User: The target is a PAS domain-containing protein from Pseudomonadota: MTFRNADKAAGIAEGDLTGLADAVFHDIPDAVICADYEGLIRFWNAGAERIFGFSRDEAVGQSLEIIIPERLRQRHWDAYRRMMETGRSRHPSNEPLSVPAQTKSGQTISIQFTVAPLPGPYGVVAGIVAVLRYATATFQELRRLRADKRGM

The starting design is an 89-residue minibinder: SNGDGNLTEEEKQEKKIILMFVMAEALALMRRLKKLIKVVKKLLKEAIDSGAPEISIEFAKIILKKLKMQYKEFKSQRIEAKQMYDELN

Here is the predicted structure of the unmutated complex.
């Protein structure tokens, strides 16, 4: 009997995540996205709806590609596959990444996010969890004042 | 600035107002995060005790860790803003 990669791809159903997280995470100011091994969206909170314009019903089941500018999609998938194979992110989970993203309306926006691999059964990576950091004018003002204090 | 690298009294007051707003916003975000952390901890315990799918438990653990990191970051920024505010007095 030969196991297929279908067990890894089938490890995340929407129902696995919705009951625990949906009501609690609705008011989280950050966007929270979960995608499976193949990069299909399995969790999409109210923050993600606000930032990207896709409703949960529109996003769940779709490829992460819907928020990735076309010119960056190949690099994204190369990095995604590498993370699924190694179980490691190239970037520290506590250091936000600033990258371009695409909204439903086609607008390009800059997002800051962290990503972590989501462990699955038998030591495989089931997908990723991305948290887009709550970005406020407060942090921009603090960074500006910090730079002024140094004379830079 | 009066051209000698020192801040004028008006410039000091403007920076202090910004820093007070930073501190107030950071505190409000910390309070919201603390409530969410308590709720996620409770749901995580209930999920483990009820035998929820492992993937759901791991997802909640990642979210809980991220919320705690954000709380600590806002706390650190609020402390920094207070220190900068106090230095302008």
């Amino acid at each position: 009997m030969t196991f297929r990669n279908a067990d890894k791809a089938a490890g995340i159903a929407e129902g696995d995540l919705t009951g625990l997280a949906d009501a609690v995470f609705h008011d989280i100011p950050d966007a929270v996205i979960c995608a499976d091994y193949e990069g299909l969206i399995r969790f999409w909170n109210a923050g993600a709806e606000r930032i990207f314009g896709f409703s949960r019903d529109e996003a769940v089941g779709q490829s992460l590609e819907i928020i990735i500018p076309e010119r960056l999609r190949q690099r994204h998938w190369d990095a995604y596959r590498r993370m699924m194979e190694t179980g490691r992110s190239r970037h520290p989970s506590n250091e936000p990444l600033s990258v371009p993203a695409q909204t439903k309306s086609g607008q390009t926006i800059s997002i800051q996010f962290t990503v972590a691999p989501l462990p699955g059964p038998y030591g495989v990576v089931a997908g990723i969890v991305a948290v887009l950091r709550y970005a406020t004018a407060t942090f921009q003002e603090l960074r500006r004042l910090r730079a002024d204090k140094r004379g830079m | 600035s009066n051209g000698d690298g020192n801040l004028t009294e008006e410039e000091k007051q403007e920076k202090k107002i910004i820093l007070m707003f930073v501190m107030a916003e950071a505190l409000a975000l910390m309070r919201r995060l603390k409530k969410l952390i308590k709720v996620v901890k409770k749901l995580l315990k209930e999920a483990i005790d009820s035998g929820a799918p492992e993937i759901s438990i791991e997802f909640a653990k990642i979210i809980l860790k991220k919320l705690k990191m954000q709380y600590k970051e806002f706390k650190s920024q609020r402390i920094e803003a207070k220190q900068m505010y106090d230095e302008l007095n």

Where do they meet?

Expert: The binder lays two helices across a largely hydrophobic surface, including target strand residues V32, F43, L118 and V129, and along the target helix that carries T138, F139 and L145. Every structure and binding effect described here is computed, not measured. Each mutant is compared with its parent, the best design so far.

User: What does K to V at position 66 do?

Expert: Predicted binding is much stronger, and this mutant becomes the parent. In the binder's second helix, K66 hydrogen-bonds to target T114 and the S93 backbone and touches V131. Valine instead nestles against T114, A116 and V131, so a compact nonpolar group may suit these strands better than a long charged one. The binder also shifts, trading a salt bridge between its E73 and target R133 for one between its R32 and target D30, so the gain may not be purely local.

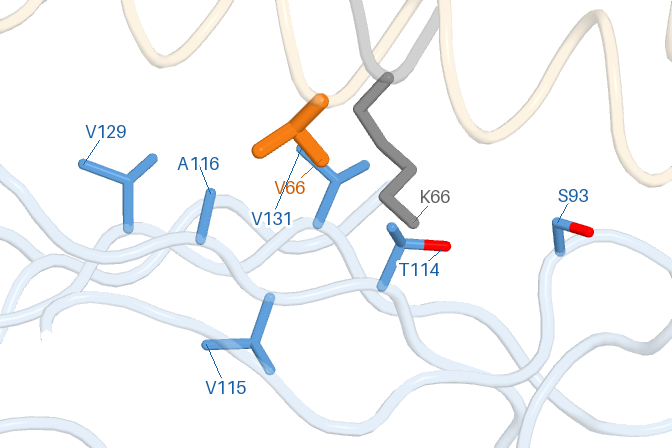
K to V at position 66, with the old side chain gray, the new one orange, and target residues including S93, T114, A116 and V131 blue. Each close-up shows one of several predicted models, with close polar atoms joined by dashes; the discussion ignores those that don't recur across predictions.

User: And E to D at position 80?

Expert: Computed binding is essentially unchanged, so the parent stays. The shorter acid in the second helix keeps the salt bridge to target R146 but gives up glutamate's packing against it. The charge pair seems to tolerate either length.

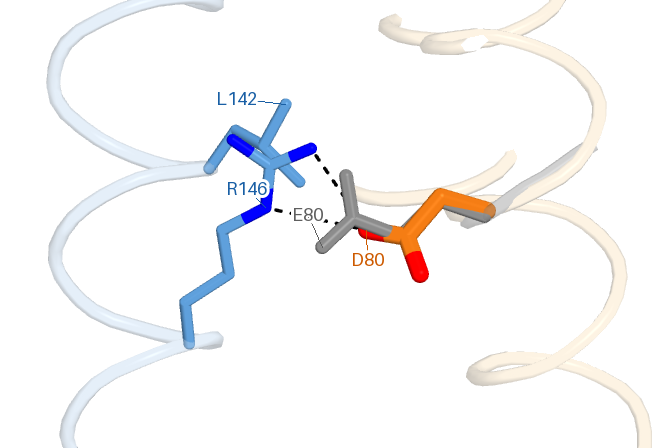
E to D at position 80, beside target L142 and R146.

User: What about E to F at position 73?

Expert: The modelled interface is about as good as before, and the mutation is not kept. In this parent, E73 of the second helix hydrogen-bonds to target H91 and T114. Phenylalanine lies against target N94, E95, P96 and F139, perhaps making up in surface contact what it loses in polar bonds.

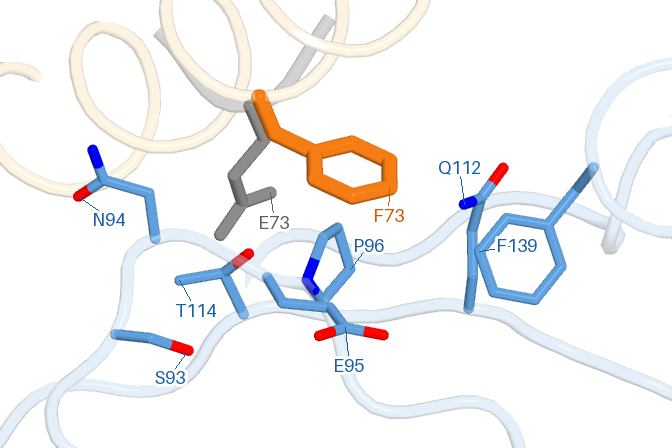
E to F at position 73, with target N94, E95, P96, T114 and F139.

User: How does Q to M at position 77 fare?

Expert: It is predicted to bind about as tightly as the parent, which stays. One turn further along the helix, glutamine touches target L142, while methionine also reaches E95 and F139. The added contact brings no evident benefit.

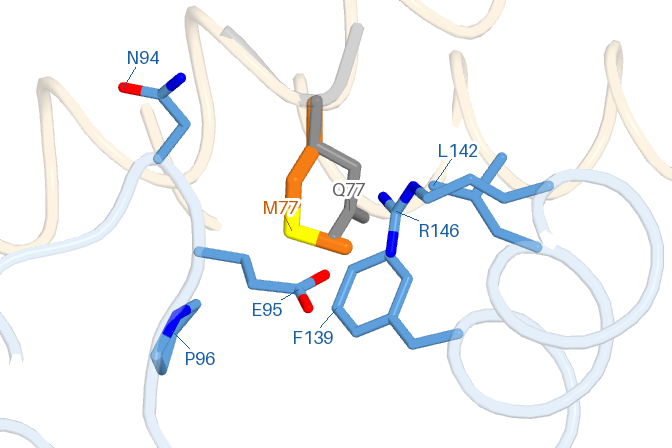
Q to M at position 77, near target E95, F139 and L142.

User: Suppose L to E at position 29 comes with I to T at position 62.

Expert: Predicted binding holds level, and neither is carried forward. In the first helix, leucine only grazes target R133, whereas glutamate forms a salt bridge with it. In the second, threonine keeps isoleucine's contacts with target A116, L118 and V129 but loses P119. Both mutations could be neutral, or their effects could cancel.

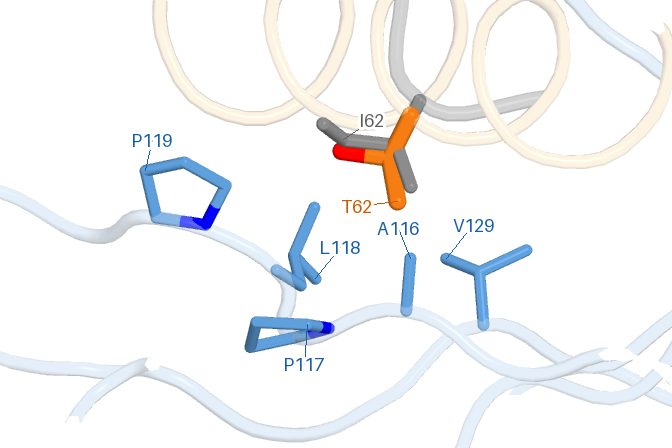
I to T at position 62, against target A116, L118, P119 and V129.

User: What if L to E at position 29 is paired with F to V at position 59?

Expert: Computed binding goes down, so the parent stands. Binder E29 again pairs with target R133. In the second helix, F59 fits among target L17, A21, C34, F43 and V129, while valine meets L17, L20 and L118. Withdrawing the ring from that hydrophobic pocket is the likelier cause, though this pair does not isolate it.

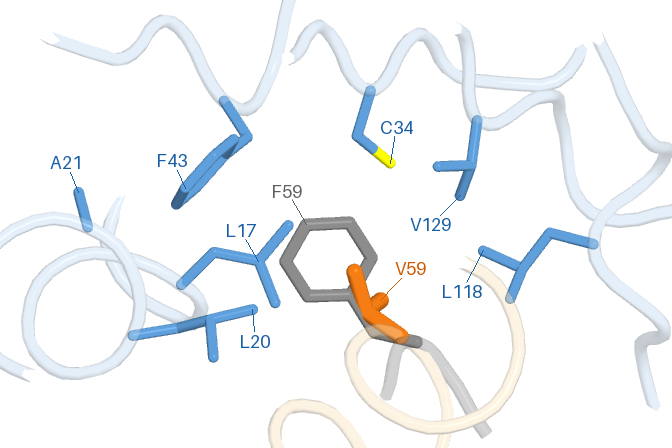
F to V at position 59, among target L17, L20, C34, F43, L118 and V129.

User: How about E to A at position 25 with L to F at position 43?

Expert: The modelled interface deteriorates sharply, and both first-helix mutations are dropped. Binder E25 hydrogen-bonds to target T136 and T138, whereas alanine merely touches T138. At binder position 43, either side chain contacts target L20 and V24. The lost hydrogen bonds are a plausible cause, but the bulkier ring may contribute.

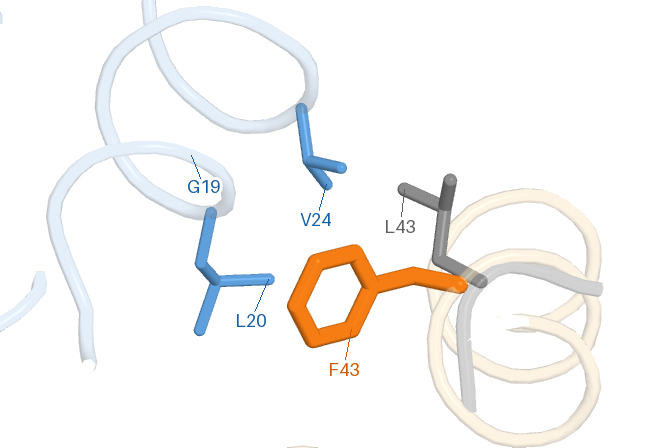
L to F at position 43, next to target G19, L20 and V24.

User: What happens with R to V at position 32?

Expert: This mutant is predicted to bind more weakly and is set aside. From the first helix, arginine rests against target P29 and forms a salt bridge with D30, while valine makes no lasting contact. Those interactions apparently outweigh any repulsion from nearby target R133.

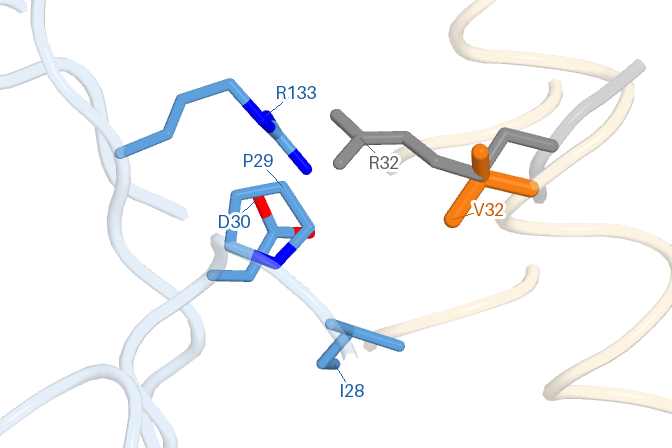
R to V at position 32, with target I28, P29, D30 and R133.

User: And F to L at position 59 by itself?

Expert: Predicted binding is weaker, so phenylalanine stays. Leucine retains target L17 but loses A21, C34, F43 and V129. Being hydrophobic seems insufficient here, as the pocket probably needs the ring's size and reach.

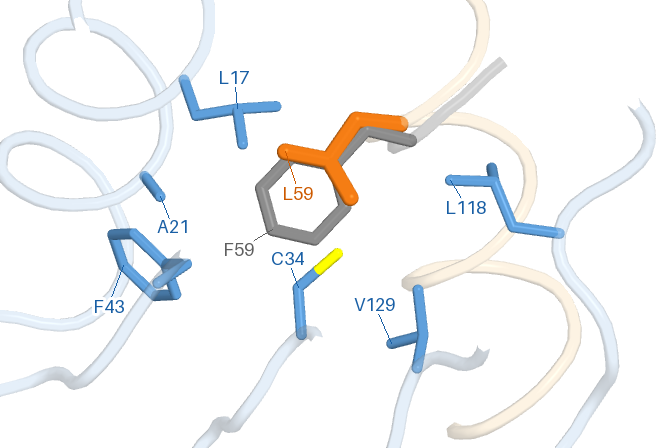
F to L at position 59, amid target L17, A21, C34, F43 and V129.

User: What is the effect of I to M at position 55?

Expert: Computed binding hardly moves, and the parent is retained. Early in the second helix, isoleucine touches target D16 and L118, and methionine keeps only L118. That nonpolar contact may be enough at this position.

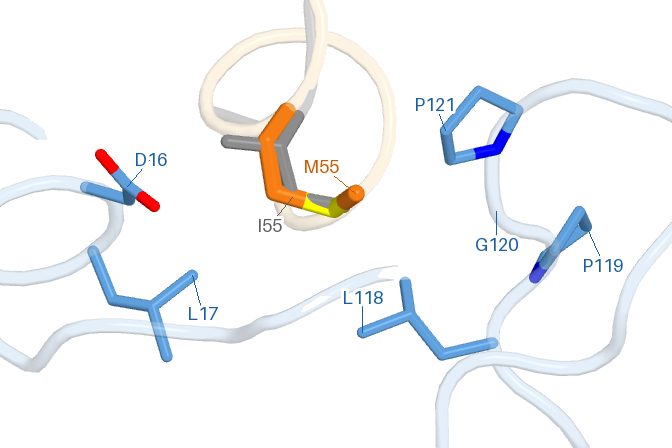
I to M at position 55, near target D16, L17 and L118.

User: What does E to L at position 25 give?

Expert: Computed binding goes down steeply, and glutamate stays. Leucine lies against target T136, T138 and F139, and binder V22 and A26 gain contact with F139, but the hydrogen bonds to the threonines are gone. With no other mutation involved, this suggests that extra packing cannot replace an acceptor for those hydroxyls.

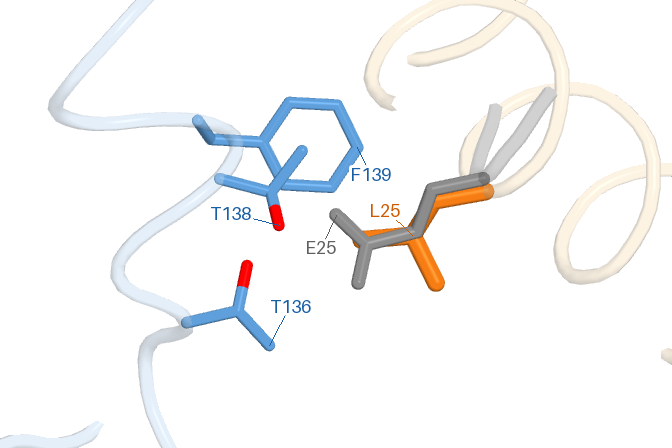
E to L at position 25, facing target T136, T138 and F139.

User: And E to Y at position 25 together with I to Y at position 62?

Expert: Predicted binding is far weaker, and neither is kept. The mutant cannot be placed reliably on the target, so there are no new contacts to interpret. It may suffer from losing glutamate's bonds to target T136 and T138, from crowding isoleucine's site by target A116 and L118, or from both.

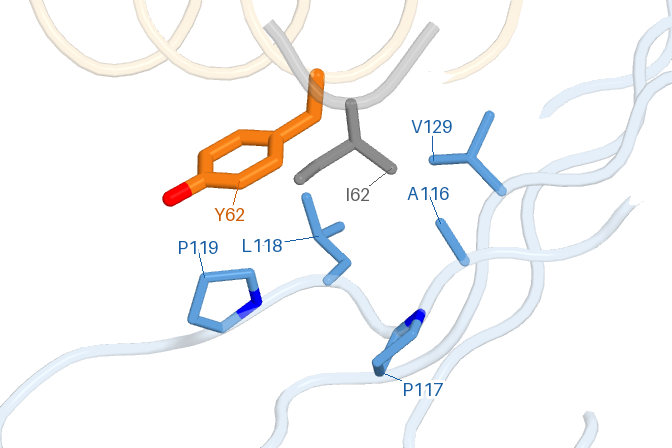
I to Y at position 62, with target A116, L118, P119 and V129.

User: How does I to L at position 63 compare?

Expert: The modelled interface improves, making this the new parent, with V66 retained. In the second helix, isoleucine touches only target F25, while leucine also reaches target V32 and V129. The two are the same size, so branching further from the backbone probably fits this hydrophobic patch better.

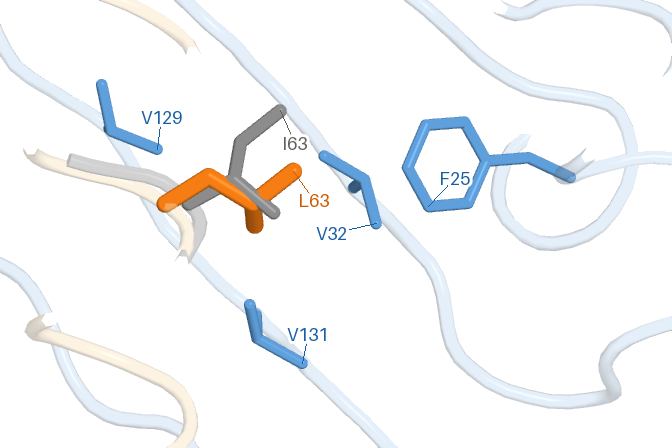
I to L at position 63, against target F25, V32 and V129.

User: What about L to F at position 7 plus F to S at position 59?

Expert: The pair is predicted to bind more weakly and is not adopted. Binder L7, in a loop, has no stable partner, whereas phenylalanine there reaches target D148 and R150. Serine at 59 gives up the ring's fit among target L17, C34, F43 and V129, only brushing L118 and V129. The vacated pocket probably dominates, in line with the other replacements of F59.

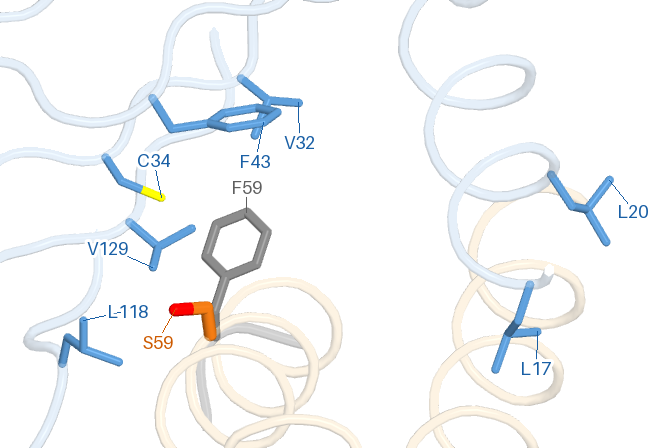
F to S at position 59, among target L17, C34, F43, L118 and V129.

User: And L to S at position 36 with E to F at position 73?

Expert: Computed binding goes up, and both are carried forward. In the first helix, serine keeps leucine's contact with target I28 but loses target F25. Phenylalanine at 73 gives up a hydrogen bond to target T114 and spreads over the N94, E95 and P96 loop. Binder V22, E25 and A26 also gain contact with target F139. The mutation at 73 is neutral in an earlier parent and the one at 36 never appears alone, so neither can take the credit, and the contacts do not clearly explain the gain.

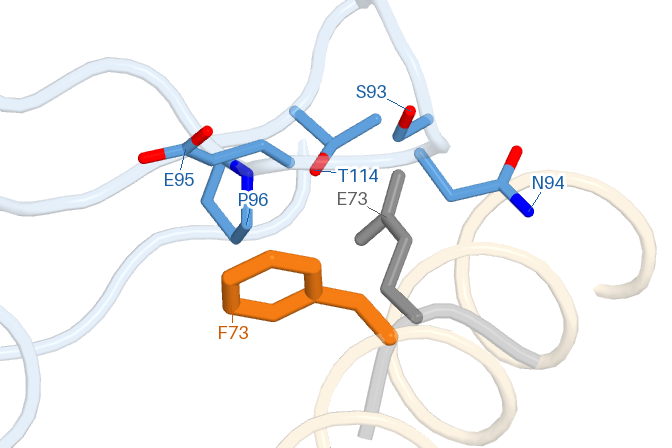
E to F at position 73, beside target N94, E95, P96 and T114.

User: Which design is best overall?

Expert: That mutant, which carries S36, L63, V66 and F73 and is predicted to bind far more tightly than the start: SNGDGNLTEEEKQEKKIILMFVMAEALALMRRLKKSIKVVKKLLKEAIDSGAPEISIEFAKILLKVLKMQYKFFKSQRIEAKQMYDELN

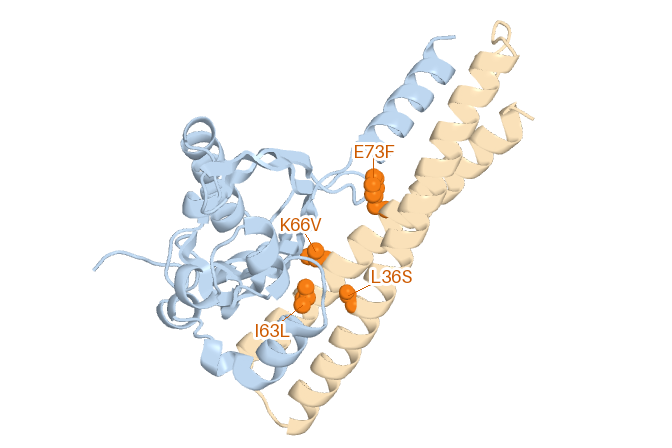
The whole final complex, with the target pale blue, the binder pale orange and the side chains that differ from the start as orange spheres.

User: So what does this target want from a binder?

Expert: The predictions favor a well-fitted hydrophobic face on the binder's second helix: phenylalanine at 59 for the pocket of target L17, C34, F43 and V129, leucine at 63 against target V32 and V129, and a compact valine at 66 over target T114 and V131. On the first helix they favor polar anchors, with glutamate at 25 bonding to target T136 and T138 and arginine at 32 pairing with target D30. Binder S36 and F73 are favored as a pair, while positions 55, 77 and 80 tolerate the substitutions tried.

They argue against a smaller side chain at 59, lysine at 66, and nonpolar replacements at 25 or 32, even where a mutant gains contacts elsewhere.